# Side-chain replacements in a minibinder against a bacterial DUF4268 domain-containing protein

The starting design was a 70-residue minibinder modelled against a bacterial DUF4268 domain-containing protein.

Target sequence: MTTLTRREFFHDVIGALRSRLPAGLADFRIAQAQHLLKIYYAQPRIHYEVWVNGRDRHIEIGLHFEDGPESTEQLLLWLDRHILELKHELGPETELERWTQSWGHLYQHLPYQPLTEALAGEIGRRLARFIVVVEPLLREWRQARTRLSAARR

Starting binder sequence: MSESNRARDVVATVEVEDPDGNLVEVTITLEWPVGLEPDEDDEDYDESLADLEADIVDSAKYAARLELAR

Co-folded model of the target and the binder:
Amino acid sequence: MTTLTRREFFHDVIGALRSRLPAGLADFRIAQAQHLLKIYYAQPRIHYEVWVNGRDRHIEIGLHFEDGPESTEQLLLWLDRHILELKHELGPETELERWTQSWGHLYQHLPYQPLTEALAGEIGRRLARFIVVVEPLLREWRQARTRLSAARR
Amino acid sequence: MSESNRARDVVATVEVEDPDGNLVEVTITLEWPVGLEPDEDDEDYDESLADLEADIVDSAKYAARLELAR
């Protein structure tokens, strides 16, 4: 079993993610791939994250959203309306929580384990499934906000 | 919520454009999740700390712009 550096691990996760995402979701951008893995579609303050948390002994896969307290509140409400669907599609361990006034996350935890090629493949598979389920909901939410903003102005 | 999901106050002073296009200096306090900080025992600590500092600056600038737009 070969243990990877954090940078090598995230490089492998990105590769596994790209090989599994459908073409319409393959165009993600990378905000960070060193301490944390952060990828996004529309804007970096609402991004998918892989967080290797040695202190709490877990690895988090999640959507982190930090686009201001009003945006975070609106997105928490939007995702909460779909929480039963999210738990059904992603598993009952999927949780939605407010972190601060400005931050929220929708996430899963895996047990902490050595950063191996096999783990990078598993994380990539889980992240791809997470994105396939969650990103359509985010796109719908973004469209709804755009229509409301245009109508009021 | 675990210990790593707690937040602490981070005070940052940043320079941003106000809505009129003027550069202003704003001091902002952020609630920052503690568990996202790098572990000092990590081999990549210095690079990870630089990434954290950049993230804090970006977040502070965004928060400052929201305050100036109110």
């Amino acid at each position: 079993m070969t243990t990877l550096t954090r940078r090598e691990f995230f490089h492998d996760v990105i590769g596994a993610l790209r090989s599994r995402l459908p073409a319409g979701l393959a165009d993600f951008r990378i905000a960070q791939a060193q301490h944390l893995l952060k990828i996004y579609y529309a804007q970096p303050r609402i991004h998918y994250e892989v967080w290797v948390n040695g202190r709490d002994r877990h690895i988090e896969i999640g959507l982190h959203f930090e686009d201001g307290p009003e945006s975070t509140e609106q997105l928490l409400l939007w995702l909460d309306r779909h929480i039963l669907e999210l738990k059904h599609e992603l598993g009952p361990e999927t949780e939605l929580e407010r972190w601060t006034q400005s931050w929220g996350h929708l996430y899963q935890h895996l047990p902490y384990q050595p950063l191996t090629e096999a783990l990078a493949g598993e994380i990539g598979r889980r992240l791809a499934r997470f994105i396939v389920v969650v990103e359509p909901l985010l796109r719908e939410w973004r469209q709804a906000r755009t229509r409301l903003s245009a109508a009021r102005r | 919520m675990s210990e790593s999901n707690r937040a602490r106050d981070v005070v940052a002073t940043v320079e941003v454009e106000d809505p009129d296009g003027n550069l202003v200096e704003v001091t902002i306090t952020l609630e920052w999740p503690v568990g996202l900080e790098p572990d000092e025992d990590d081999e990549d600590y210095d690079e990870s700390l630089a990434d954290l500092e950049a993230d804090i600056v970006d977040s502070a600038k965004y928060a400052a712009r929201l305050e100036l737009a109110r």

The binder's second strand lay against a target loop bearing Trp99, Thr100, Gln101 and Trp103. The binder loop that followed reached target His35, Trp51 and Arg55, while the first helix met a polar surface including target Gln32, Lys38, Arg45 and Asp67. All structures and all effects of sequence changes were computed, not measured. Each step altered the best binder so far, termed the parent.

## Step 1: Glu31Lys, Gly35Asp, Glu47Asp and Tyr62Trp

In the parent, strand residue Glu31 touched target Thr100 and Gln101, and loop residue Gly35 hydrogen-bonded to target Trp51. On the helix, Glu47 met target Gln34, and Tyr62 met target Arg45 and Asp67. With these replacements, predicted binding went down sharply. The variant could not be placed reliably, and no single replacement could be blamed.

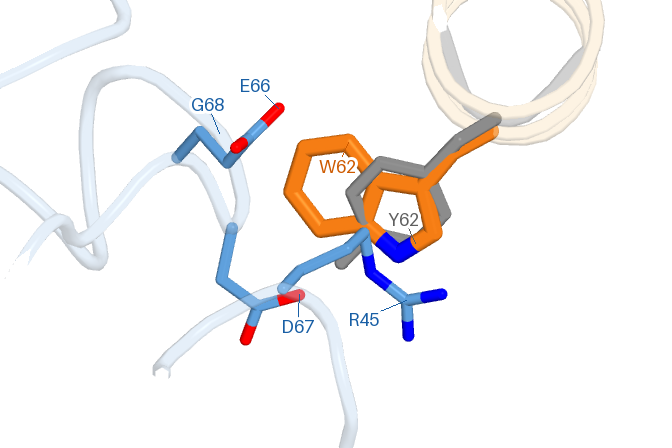
Tyr62Trp near target Arg45 and Asp67, with the variant laid onto the parent's pose, the old side chain gray, the new one orange and target residues blue. In every panel, a dashed line is a polar contact in that particular model; the text goes by what most predictions agree on, which may be fewer bonds.

## Step 2: Gly35Ala

Gly35 had engaged target Trp51 through a backbone hydrogen bond. The Gly35Ala variant was predicted to be a stronger binder and became the parent. Ala35 rested against Trp51, suggesting that a methyl group suited this aromatic surface. Elsewhere, binder Ser4 and Ala7 reached target Trp99 and Thr100, respectively, while Tyr62 lost its hydrogen bonds to target Asp67.

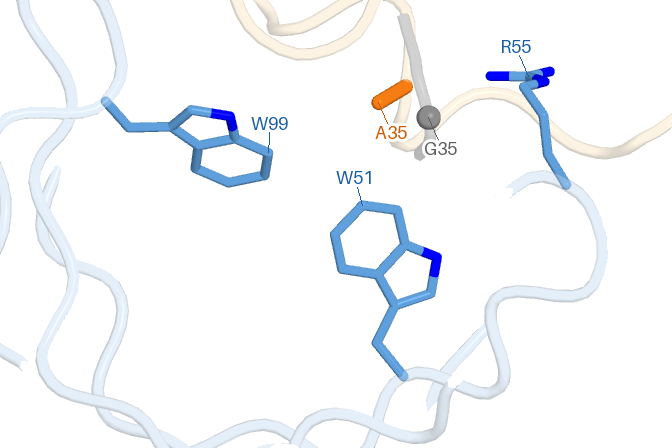
Gly35Ala with target Trp51, Arg55 and Trp99.

## Step 3: Leu36Asp and Ser59Asp

Binder Leu36 sat against target Trp51, Trp99 and Trp103, its backbone bonded to target His35. Helix residue Ser59 only grazed target Lys38, Arg45 and Glu66. The predicted advantage went to the parent by a wide margin. No dependable binding mode emerged. A carboxylate among tryptophans would probably be costly to desolvate, although neither replacement was tested alone.

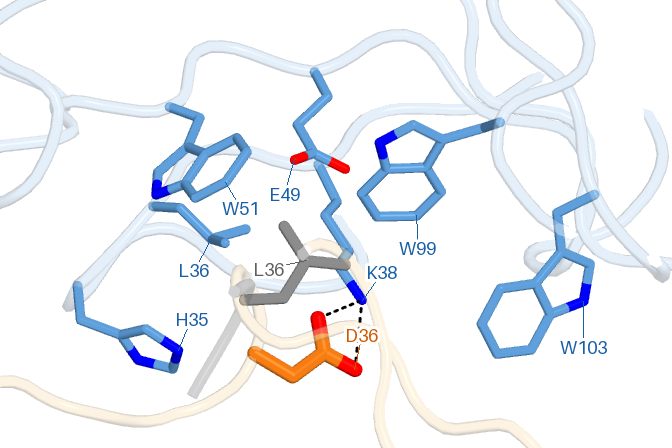
Leu36Asp with target Glu49, Trp51, Trp99 and Trp103.

## Step 4: Pro33Asp and Glu37Phe

Pro33, on the second strand, packed against target Trp99, Thr100 and Trp103, whereas loop residue Glu37 lightly brushed target His35 and Arg55. Adding both replacements was expected to make binding much weaker. The variant's position was uncertain. Exchanging proline's nonpolar ring for a charge was a plausible cause, but its effect could not be separated from that of Glu37Phe.

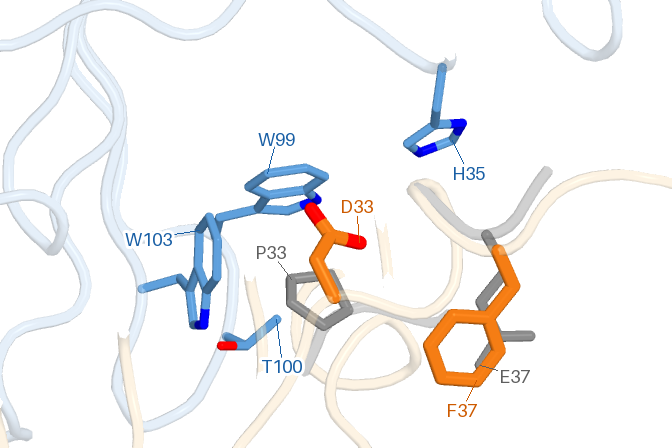
Pro33Asp and Glu37Phe laid onto the parent's pose, near target His35, Trp99 and Trp103.

## Step 5: Pro33Arg

Pro33, nestled against target Trp99, Thr100 and Trp103, was next replaced alone. With Pro33Arg on the binder, computed binding was down relative to the parent. New contacts could not be assigned with confidence. Together with step 4, this suggested that the tryptophans favored a compact nonpolar ring over a charge of either sign.

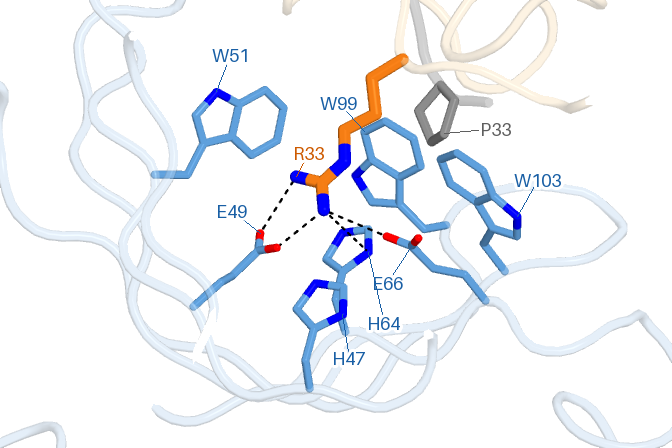
Pro33Arg with target Glu49, Glu66, Trp99 and Trp103.

## Step 6: Asp55Asn

Helix residue Asp55 formed a salt bridge with target Lys38 and a hydrogen bond with target Gln32. On its replacement by asparagine, predicted binding fell steeply. The model found no reliable placement. Because asparagine is similar in size but neutral, the charge probably mattered in this parent.

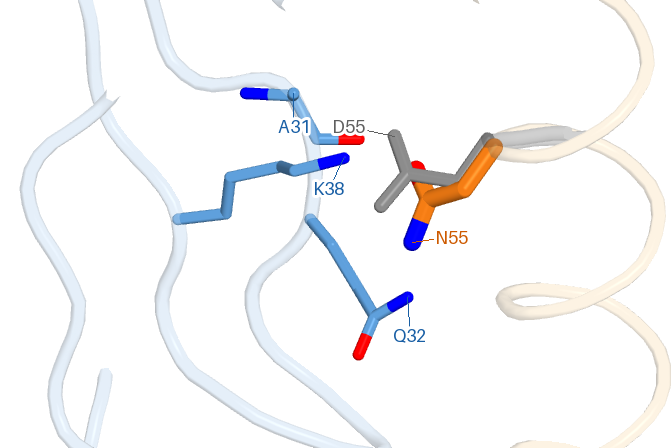
Asp55Asn laid onto the parent's pose, near target Gln32 and Lys38.

## Step 7: Glu31Asp

Glu31 hydrogen-bonded along the target loop from Thr100 to Trp103 and leaned on its Gln101. As a variant of the parent, Glu31Asp was modelled as a weaker binder. The shorter Asp31 kept the hydrogen bonds and shifted its packing to target Ser102, so the contacts offered little explanation.

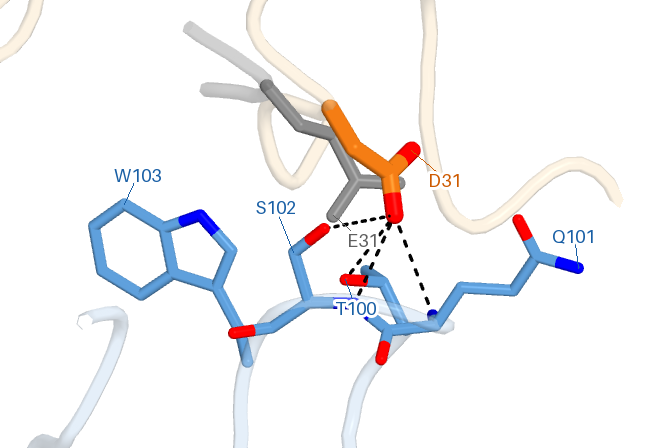
Glu31Asp with target Thr100, Gln101, Ser102 and Trp103.

## Step 8: Ala7Leu and Glu31Asp

Ala7, on the first strand, touched target Thr100, in the same loop that Glu31 engaged. The predicted advantage went to the variant, and both replacements were carried forward. Leu7 and Asp31 both packed against Thr100, and Asp31 also contacted target Gln101 and bonded to its backbone. Binder Tyr62 regained its hydrogen bonds to target Asp67. Comparison with step 7 credited the gain to Ala7Leu, whose larger side chain may have covered the threonine more fully.

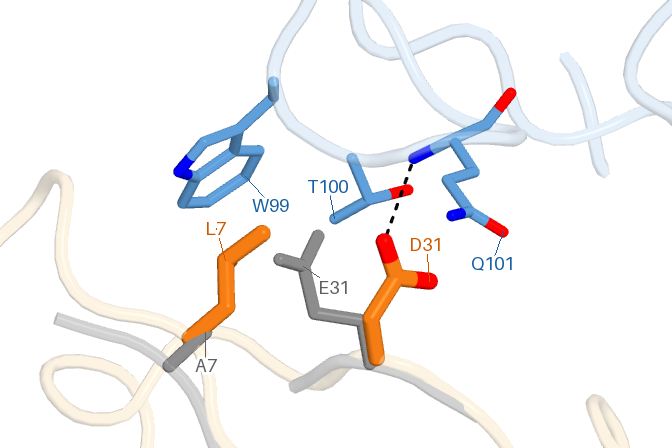
Glu31Asp and Ala7Leu near target Trp99, Thr100 and Gln101, with the old binder laid onto the new pose.

## Step 9: Asp31Gln and Tyr62Arg

Asp31 held target Thr100 and Gln101, while Tyr62 lay against target Arg45 and hydrogen-bonded to target Asp67. Adding this pair was predicted to weaken binding greatly. Gln31 scarcely reached its partners. Arg62 formed a salt bridge with Asp67 but brought a positive charge close to Arg45. Either the loosened strand contact or this repulsion could have been responsible.

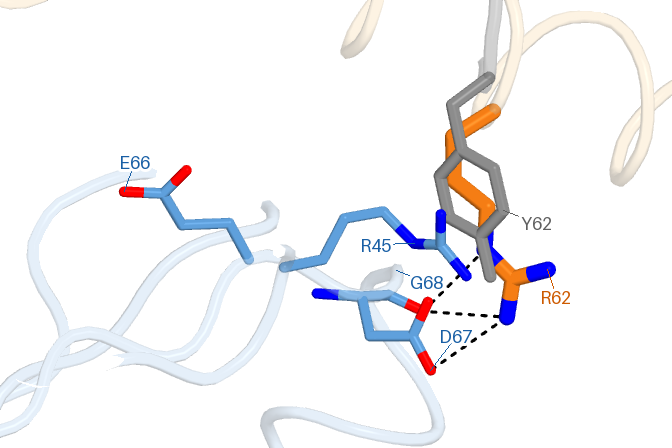
Tyr62Arg with target Arg45, Glu66 and Asp67.

## Step 10: Glu37Arg

In this parent, the backbone of Glu37 hydrogen-bonded to target Arg55. With Glu37Arg, modelled binding was far below the parent's. That bond survived, but the binder shifted, losing the packing of Asp31 against target Thr100 and Gln101 and of binder Leu36 against target Leu36. A positive charge near Arg55 may have displaced the loop.

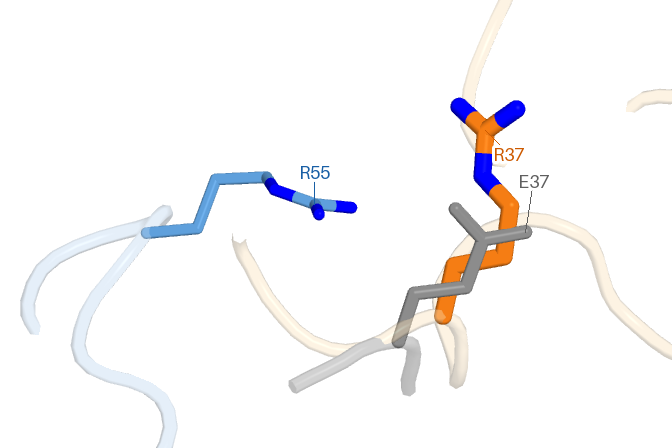
Glu37Arg with target Arg55.

## Step 11: Tyr62His

Tyr62 rested on target Arg45 and Asp67, hydrogen-bonding to the latter's side chain and backbone. With histidine here, predicted binding went up, and the variant became the parent. His62 preserved those contacts and added a hydrogen bond to Arg45. Imidazole can both donate and accept hydrogen bonds, which probably suited these oppositely charged neighbors.

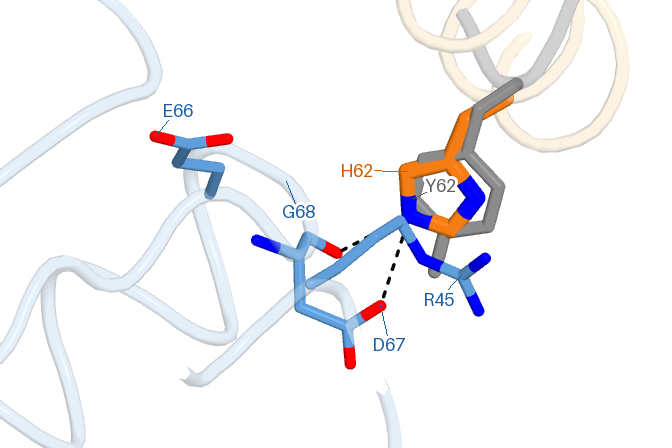
Tyr62His with target Arg45, Glu66 and Asp67.

## Step 12: Asp31Leu

Asp31 packed against target Thr100 and Gln101 and bonded to the Gln101 backbone. The Asp31Leu variant was predicted to be a much weaker binder. Leu31 made only marginal contact, and binder Glu47 and Ser48 lost interactions with target Gln34 and Arg6, respectively. The likely cause was that leucine's side chain cannot hydrogen-bond.

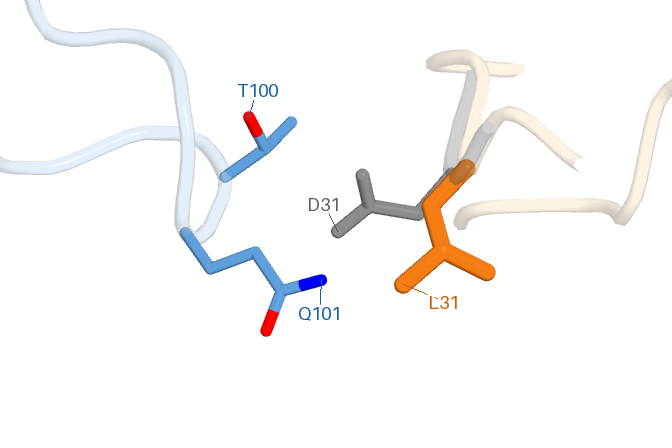
Asp31Leu with target Thr100 and Gln101.

## Step 13: Leu36Arg

Binder Leu36 lay among target Leu36, Trp51, Trp99 and Trp103, with a backbone bond to target His35. The computed comparison strongly favored the parent. Arg36 formed salt bridges with target Glu49 and Glu66, bonded to target His64 and still touched Trp51 and Trp99, but it also approached target Lys38. The binder moved, breaking hydrogen bonds to target Gln101 and Arg55. Repulsion and displacement apparently outweighed the new pairings.

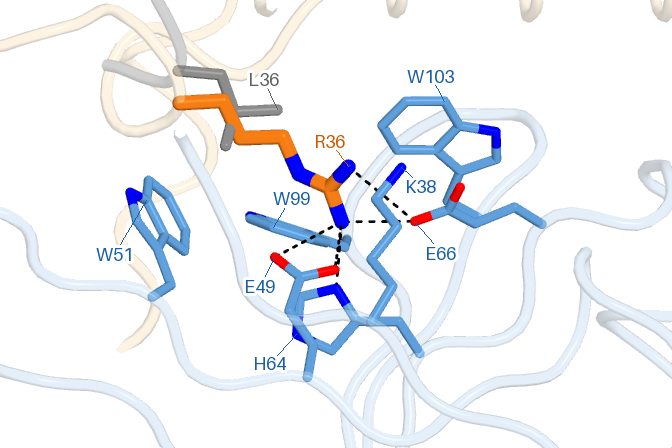
Leu36Arg with target Lys38, Glu49, Trp51, His64 and Glu66.

## Step 14: Ser4Glu, Leu36Arg, Glu37Phe and Ser59Asn

Loop residue Ser4 hydrogen-bonded to target Asp56, and binder Leu36 occupied the tryptophan cluster. The Glu37 backbone held target Arg55, and Ser59 just reached target Trp103. Adding all four replacements was expected to make binding tighter, and they were retained.

Arg36 paired with target Glu49, bonded to target His64 and packed against target Leu36, Trp51 and Trp99, now without crowding target Lys38. Phe37 kept the backbone bond, Asn59 hydrogen-bonded to Trp103, and Glu4 made only glancing contacts. Binder Asp51 gained contacts with target Ala33 and Gln34, while binder Asp42 and Ser48 released target Arg6. Given step 13, the accompanying replacements seemed to accommodate the arginine, though none could be credited individually.

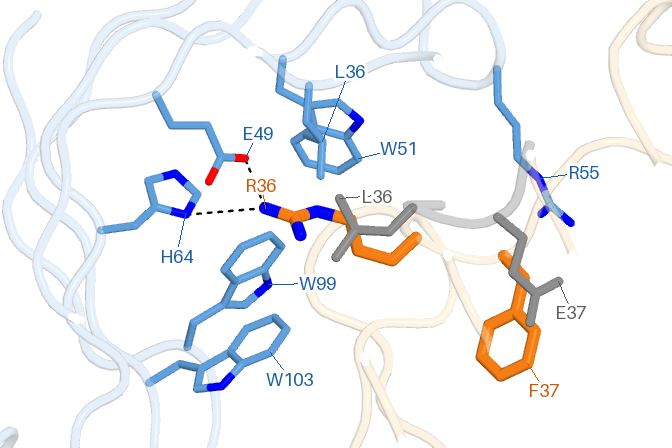
Leu36Arg and Glu37Phe with target Glu49, Trp51, Arg55 and His64.

## Step 15: Glu4Lys, Phe37Tyr, Asp42Gln and His62Asn

Glu4 skimmed the target near Asp56 and His58. Loop residues Phe37 and Asp42 bonded to target Arg55 and His35, respectively, and His62 bridged target Arg45 and Asp67. With these replacements on the binder, predicted binding was far down from the parent's. No trustworthy arrangement was obtained, leaving the cause unresolved.

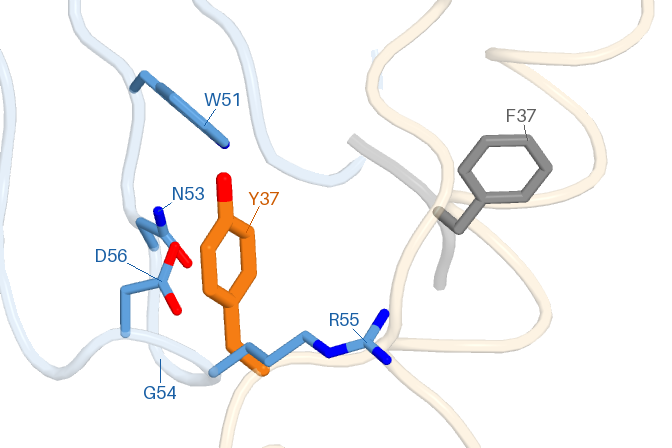
Phe37Tyr laid onto the parent's pose, near target Trp51, Asn53 and Arg55.

## Step 16: Asp31Leu

Asp31 still lay against target Thr100 and Gln101, bonded to the latter's backbone. With leucine in this parent, predicted binding went down. Leu31 merely grazed Thr100, although binder Glu4 gained a hydrogen bond to target His58 and binder Asp42 a salt bridge to target Arg6. As in step 12, the lost polar contact was the probable cause.

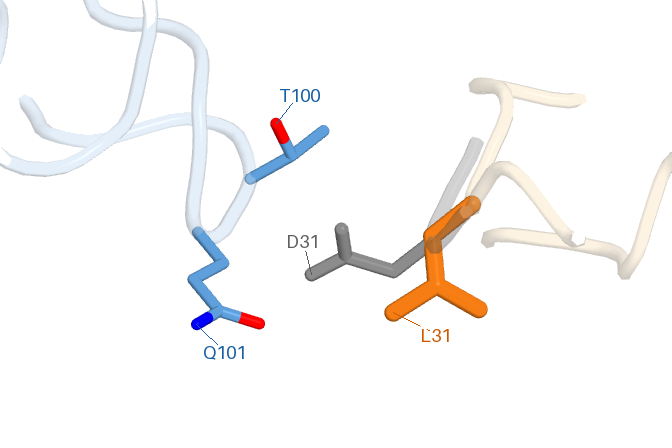
Asp31Leu beside target Thr100 and Gln101.

## The final design and what the predictions favored

The best design came from step 14 and was predicted to bind far better than the start, with a confidently modelled interface. It carried Ser4Glu, Ala7Leu, Glu31Asp, Gly35Ala, Leu36Arg, Glu37Phe, Ser59Asn and Tyr62His.

Final binder sequence: MSEENRLRDVVATVEVEDPDGNLVEVTITLDWPVARFPDEDDEDYDESLADLEADIVDNAKHAARLELAR

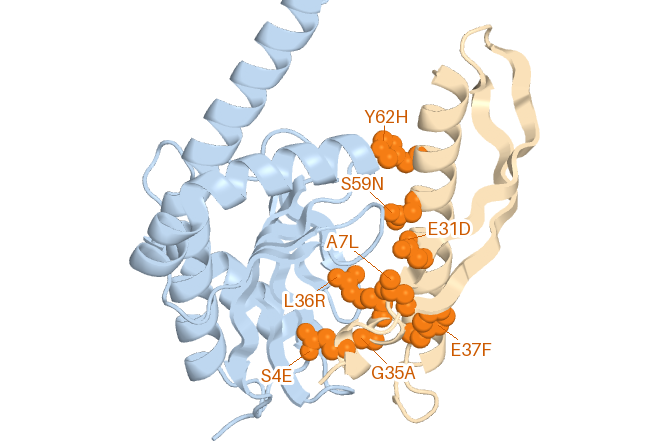
The whole final complex, with the target pale blue, the binder pale orange and side chains that differ from the start as orange spheres.

The predictions favored nonpolar cover for target Trp51, Trp99, Thr100 and Trp103, supplied by binder Leu7, Trp32, Pro33 and Ala35. Around that core, they favored an acidic residue at binder position 31 to bond to the target Gln101 backbone, and histidine at 62 to link target Arg45 and Asp67. Position 36 needed a side chain long enough to pack against the tryptophans: leucine, or arginine reaching target Glu49 when accompanied by other replacements.

The predictions argued against a charge at binder position 33, leucine at 31, arginine at 37 and, less certainly, aspartate at 36. Neutralizing binder Asp55 was also disfavored, although its salt bridge was not among the final contacts. New salt bridges did not ensure better predicted binding where they came with a nearby like charge and the loss of existing contacts.